# Fitting a nanobody to a MarR-type helix-turn-helix protein

The target, an HTH MarR-type domain-containing protein from Pseudomonadota, presents a chemically mixed site. Nonpolar side chains lie among acidic and basic ones, spread over helices, strands and loops. A binder has to cover the greasy patches while finding partners for the nearby charges and exposed backbone.

Target sequence: MHEVSLMVAKIFNREVRDFELTRSQWQVLYLLYTEGPLTQTQIAERLLMAKPPLGKIVDRLEDASWVERMPDASDKRVKRVVLTGRIRPLLPELENVVEQIEEILLDGIPIEERDRLIGQLQRVRANLRQRLFDQG

Starting nanobody: QVQLVESGGGLVQAGGSLRLSCAASGFTDEPFSEYWYRQAPGKEREWVAAIYIYNGRIEYADSVKGRFTISRDNAKNTVYLQMNSLKPEDTAVYYCYVIDVGKYWGQGTQVTVSA

Every structure and every effect on binding described here is computed, not measured. Numbering runs sequentially along each chain, without an antibody scheme. Each design mutates the baseline, the best nanobody so far.

At the start, the binder's CDR1 meets target R88 and the stretch before it. CDR2 lies against target Y33, G36, P37 and R80, while CDR3 reaches target E68, M70 and G85.

## D29W/Y97K

D29W/Y97K scores below the starting nanobody. In CDR1, tryptophan still packs against target R88 but cannot keep the aspartate's salt bridge. In CDR3, Y97 only grazes target E68, and the lysine instead brushes target M70. Giving up an ion pair without forming another may explain the decline.

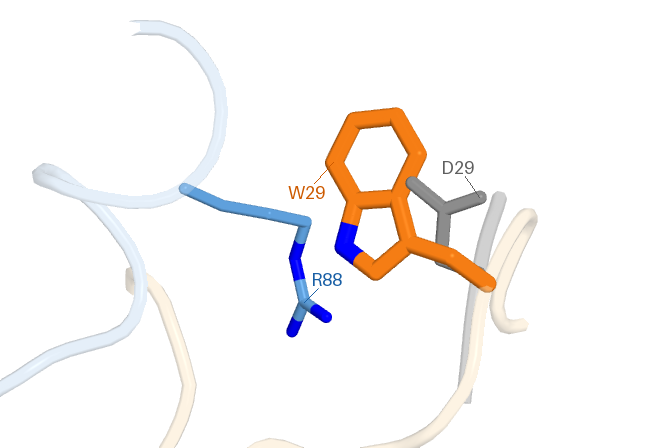
D29W beside target R88, with the old side chain gray, the new one orange and target residues blue. Here and below, any dashes link polar atoms that lie close in one sampled model; the text goes by what most predictions agree on, which may be fewer bonds.

## E30L/F32A

With E30L/F32A in CDR1, predicted affinity rises. Position 30 hydrogen-bonds to target R88 through its backbone, so leucine preserves that link. F32 covers target L83, T84, G85, I87 and R88, whereas alanine touches only T84. Binder Y54, however, gains target I87 and L91, suggesting that the smaller residue lets the tyrosine settle onto this nonpolar patch. Binder R57 also ends up near the like charge of target R80. Both mutations enter the baseline.

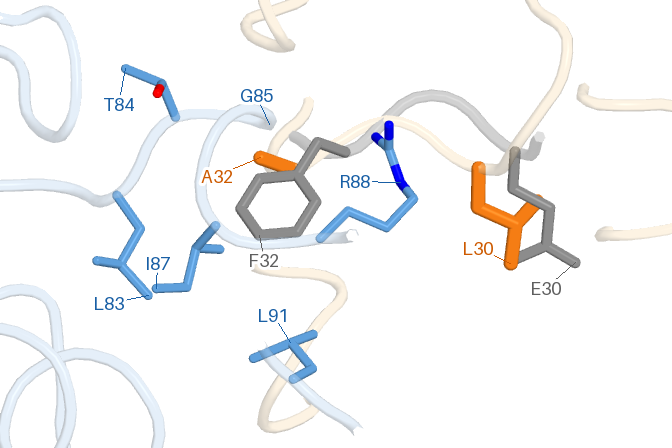
F32A and E30L with target L83, T84, G85, I87, R88 and L91.

## A32P/Y54F

A32P/Y54F is predicted to bind more weakly than the baseline. Proline adds a contact with target G85, and phenylalanine in CDR2 keeps the tyrosine's packing on target Y33, L83, I87 and L91. Nearby, binder N55 loses its hydrogen bond to the target Y33 backbone. Either proline's rigidity or the missing hydroxyl could be responsible.

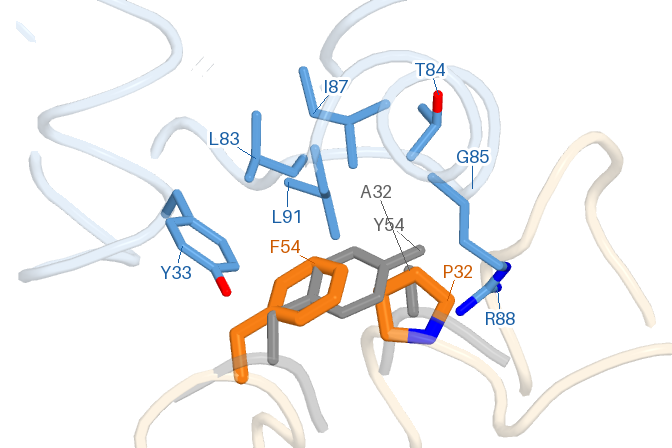
Y54F and A32P with target Y33, L83 to R88 in part, and L91.

## L30R/Y97D

Predicted affinity falls sharply with L30R/Y97D, and no reliable bound structure emerges. In the baseline, L30 bonds to target R88 and Y97 now rests on target M70. The mutations would put a positive charge near the arginine and a negative one against the methionine, both plausible liabilities.

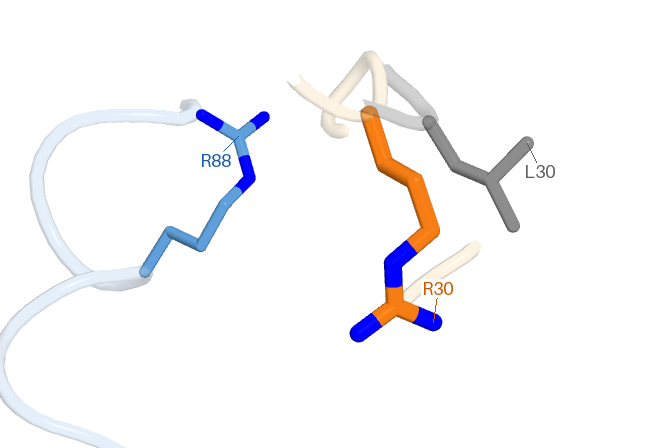
L30R near target R88, with the variant overlaid on the earlier pose.

## Y54S/E59D

Y54S/E59D, both in CDR2, scores far below the baseline, and its placement on the target is uncertain. Serine is too small to replace Y54 across target Y33, L83, I87 and L91. Aspartate keeps the charge of E59 but, being one carbon shorter, may struggle to reach target R80.

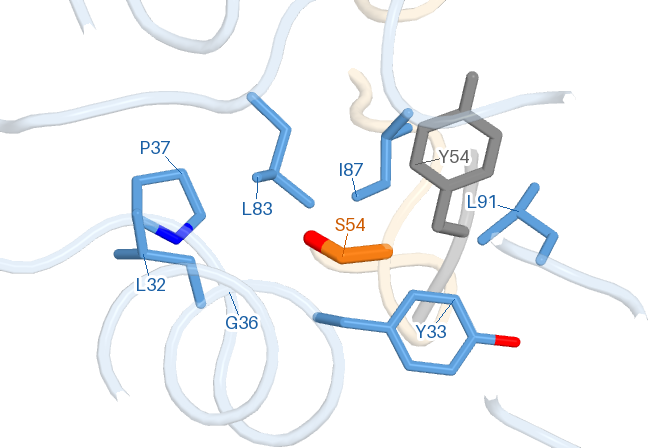
Y54S amid target residues including Y33, L83, I87 and L91.

## N55Q/I99L

N55Q/I99L is superior by the score. In CDR2, N55 hydrogen-bonds to the backbone of target Y33 and G36; the longer glutamine bonds to the target L32 backbone and packs on G36. In CDR3, leucine lies against target E68, where isoleucine touches target M70 and T84. The amide's extra reach may suit this helix end, though the two effects are not separated. Both mutations carry forward, and in this baseline binder Y54 also hydrogen-bonds to target R88.

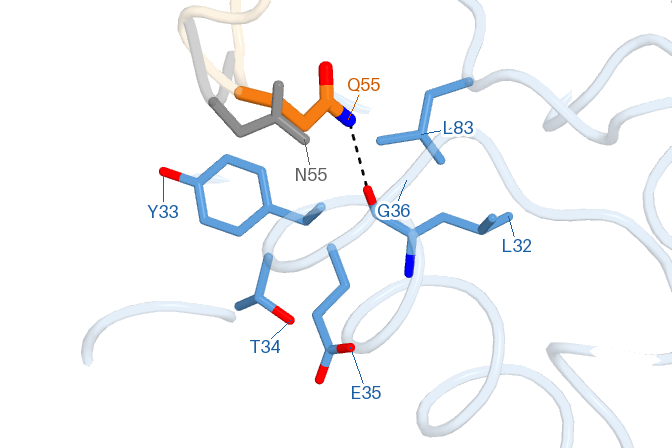
N55Q beside target L32 to G36 and L83.

## Y54H/V101F

Y54H/V101F is predicted to bind much more weakly. Histidine still reaches target R88 and L91 but lets go of Y33, L83 and I87. Binder Q55 and R57 both lose contacts with target G36. In CDR3, phenylalanine adds target R86 to the valine's contact with G85. A smaller, more polar ring at 54 probably covers the nonpolar patch poorly, although F101 may share the blame.

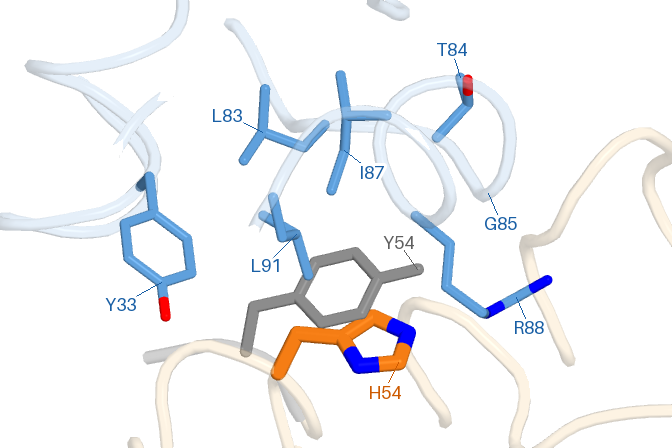
Y54H with target residues including Y33, L83, I87, R88 and L91.

## A32G/Y35H

Predicted affinity falls with A32G/Y35H in CDR1. Glycine gives up the alanine's packing on target T84 and scarcely meets G85, while histidine stays on target M70 as tyrosine does. Despite some new contacts elsewhere, the framework loosens: binder E46 loses its salt bridge to target K76, and binder W47 loses target P71 and D72. Shrinking these two side chains may shift how the whole nanobody sits.

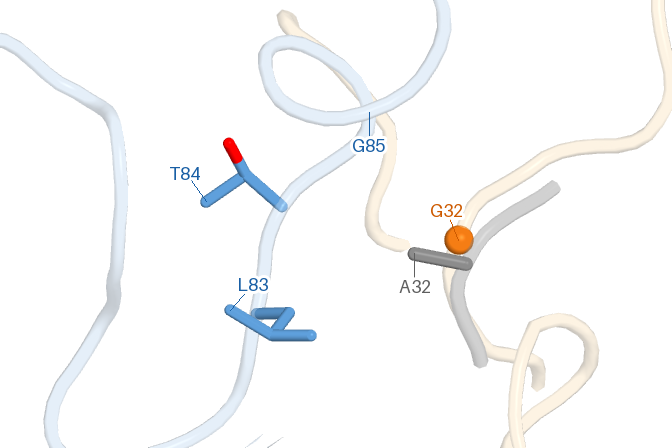
A32G next to target L83, T84 and G85.

## Q55H/L99H

By the score, Q55H/L99H is far inferior. H55 loses the glutamine's hydrogen bond to target L32 and only skims Y33. H99 makes more contacts than leucine, hydrogen-bonding to target E68 and the G85 backbone and packing on T84. These apparently cannot offset the loss at 55 and a broken salt bridge between binder D29 and target R88.

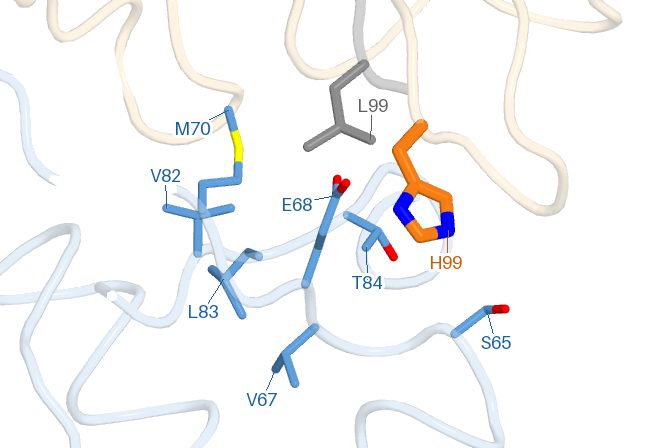
L99H among target residues including E68, M70 and T84.

## Y35Q/Y54W

Y35Q/Y54W scores below the baseline. Glutamine largely withdraws from target M70, which the tyrosine ring covers. Tryptophan spreads farther than Y54, adding target T84 and G85, but lacks its hydrogen bond to R88. Binder D29 also loses its salt bridge, and binder W47 loses target P71 and D72. As with Y35H, replacing Y35 coincides with a looser framework, hinting that it helps seat the binder.

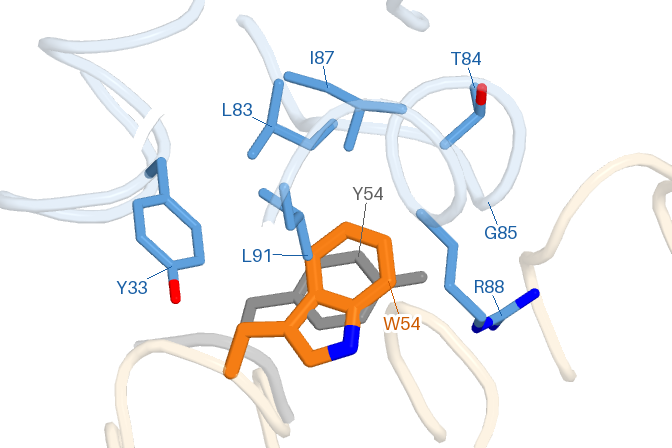
Y54W against target Y33, L83, T84, G85, I87, R88 and L91.

## Y54R/L99Y/D100S

Predicted affinity drops steeply with Y54R/L99Y/D100S, leaving no dependable model of the complex. Arginine would bring charge onto the nonpolar patch under Y54, next to target R88. Serine cannot keep the salt bridge from D100 to that same arginine, and tyrosine adds bulk where L99 meets target E68. Any of these could contribute.

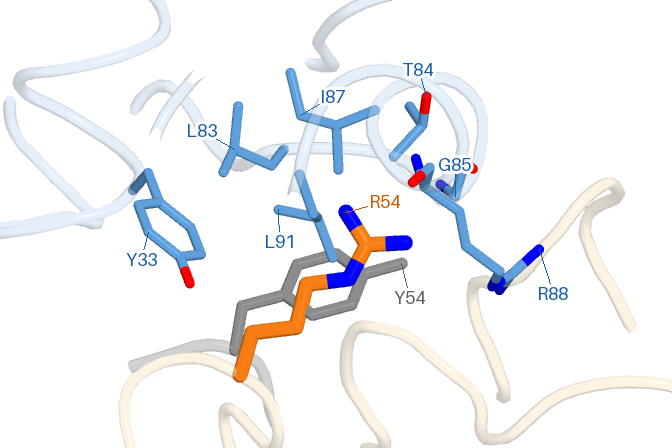
Y54R overlaid on the earlier pose, near target residues including I87, R88 and L91.

## D29E/R57P/E59I

D29E/R57P/E59I scores far below the baseline. Glutamate at 29 preserves the salt bridge to target R88, so the trouble probably lies in CDR2. Proline loses the hydrogen bonds from R57 to the target E35 and G36 backbone, and isoleucine abandons the E59 salt bridge to target R80. Neighbouring binder Q55 also loses its hold on target L32 and G36.

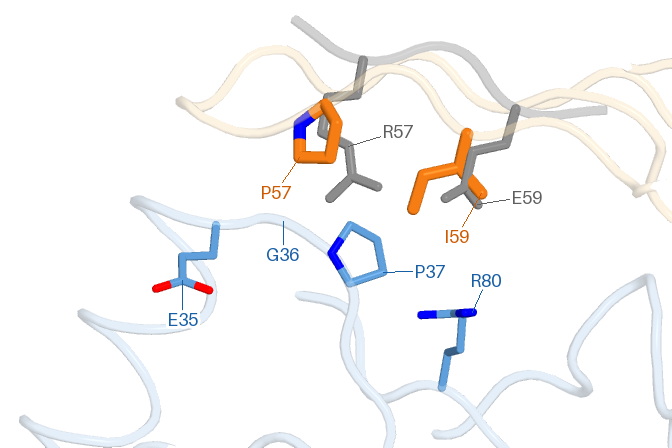
R57P and E59I with target E35, G36, P37 and R80.

## P31E/Y52F/K103N

P31E/Y52F/K103N is predicted to bind far more weakly, with no trustworthy pose. Binder P31 hardly contacts target R88 but may shape CDR1. Y52 packs on target P37, which phenylalanine could in principle also do. The clearest chemical cost is in CDR3, where asparagine cannot reproduce the K103 salt bridge to target E68, but its share is unknown.

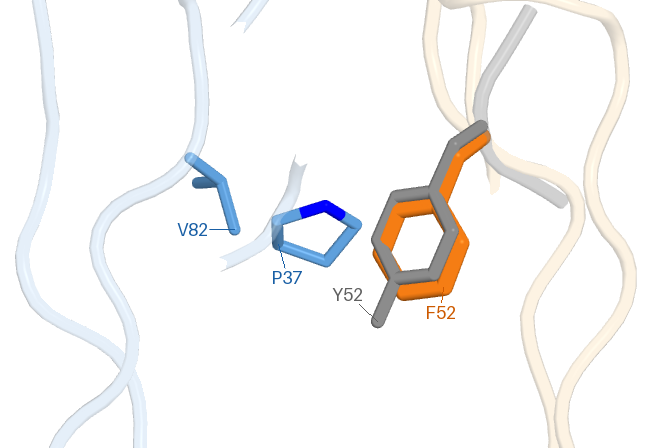
Y52F near target P37 and V82, overlaid on the earlier pose.

## Y54F/R57I/L99I

Y54F/R57I/L99I scores about level with the baseline, which stays in place. Phenylalanine packs on target G85, I87 and L91 without the hydrogen bond to R88. I57 loses the arginine's backbone bonds to target E35 and G36, but also removes a positive charge near target R80. I99 moves from target E68 back to M70 and T84. Gains and losses may cancel, and the Y54 hydroxyl appears dispensable in this setting.

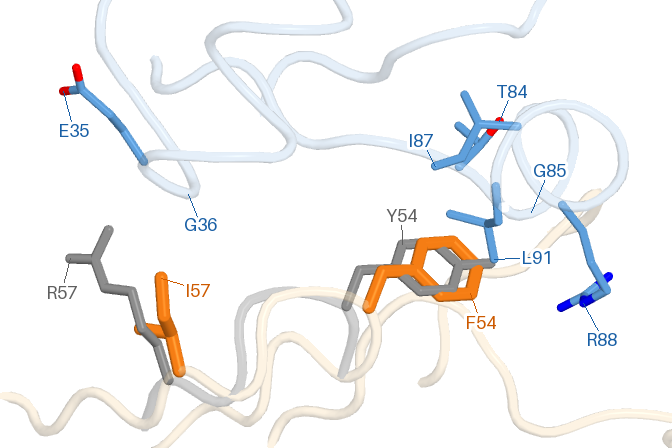
Y54F and R57I with target residues including E35, G36, G85, I87 and L91.

## D29Q/R57M/Y97F

D29Q/R57M/Y97F is predicted to bind more tightly. Glutamine replaces the salt bridge to target R88 with a hydrogen bond and keeps the packing. Methionine trades the arginine's backbone bonds for packing on target E35 and G36, plausibly easing repulsion from R80 while keeping a contact that isoleucine and proline barely make. F97 stays on target M70. Elsewhere, binder D62 gains a hydrogen bond to target S74, and Y54 shifts from target Y33 and L83 toward G85. All three mutations join the baseline, with none individually credited.

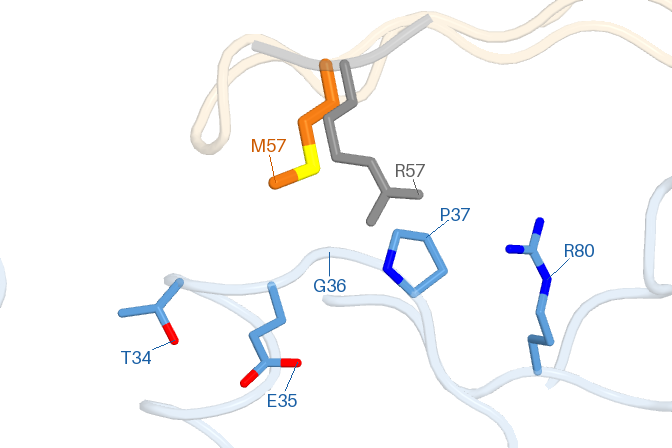
R57M beside target T34 to P37 and R80.

## L99I/K103R

L99I/K103R leaves predicted affinity essentially unchanged. Isoleucine again exchanges target E68 for M70 and T84. Arginine keeps the lysine's packing and salt bridge with target E68 and adds a hydrogen bond to the target R69 backbone. Both positions seem to tolerate close relatives, and the baseline is retained.

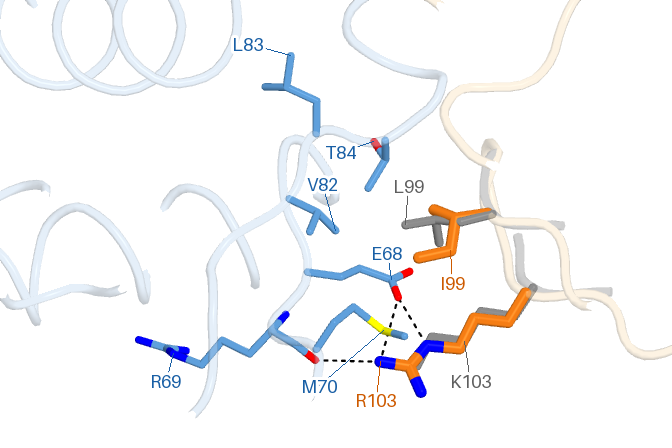
L99I and K103R with target residues including E68, R69, M70 and T84.

## The resulting nanobody

The best design carries D29Q/E30L/F32A/N55Q/R57M/Y97F/I99L. It scores far above the start, and its interface is modelled with confidence.

Final sequence: QVQLVESGGGLVQAGGSLRLSCAASGFTQLPASEYWYRQAPGKEREWVAAIYIYQGMIEYADSVKGRFTISRDNAKNTVYLQMNSLKPEDTAVYYCFVLDVGKYWGQGTQVTVSA

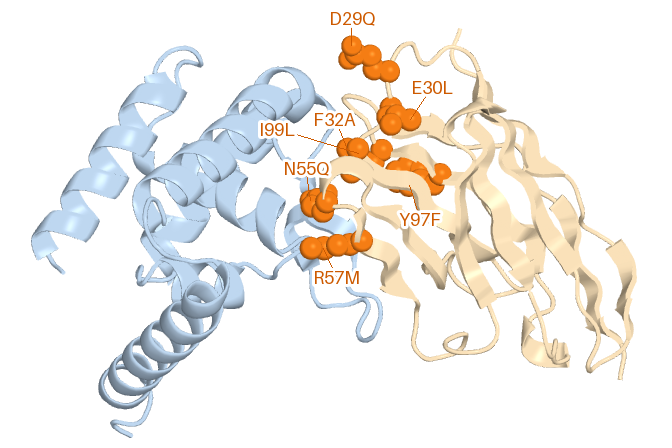
The whole final complex, with the target pale blue, the binder pale orange and the mutated side chains as orange spheres.

## What this target wants

The predictions favor a tyrosine, or perhaps phenylalanine, at binder position 54 over target I87 and L91, with a small alanine at 32. Around target R88, they favor hydrogen bonds from binder Q29 and the backbone of 30, plus a salt bridge from D100. Target M70 suits aromatic rings at binder 35 and 97, with leucine or isoleucine nearby at 99.

Along target L32 to P37, the preferred binder residues are glutamine at 55, an uncharged, flexible methionine at 57 and the original Y52. The best design also keeps three other ion pairs: binder E59 with target R80, E46 with target K76, and K103 with target E68, where arginine seems to serve too.

Since mutations always come in groups, the cautions are inferences. The predictions argue against small, charged or strongly polar residues at 54, charge at 97, replacing Y35, and shortening or removing the charged side chains at 59, 100 and 103. They also disfavor adding local contacts at the expense of those that seat the rest of the nanobody.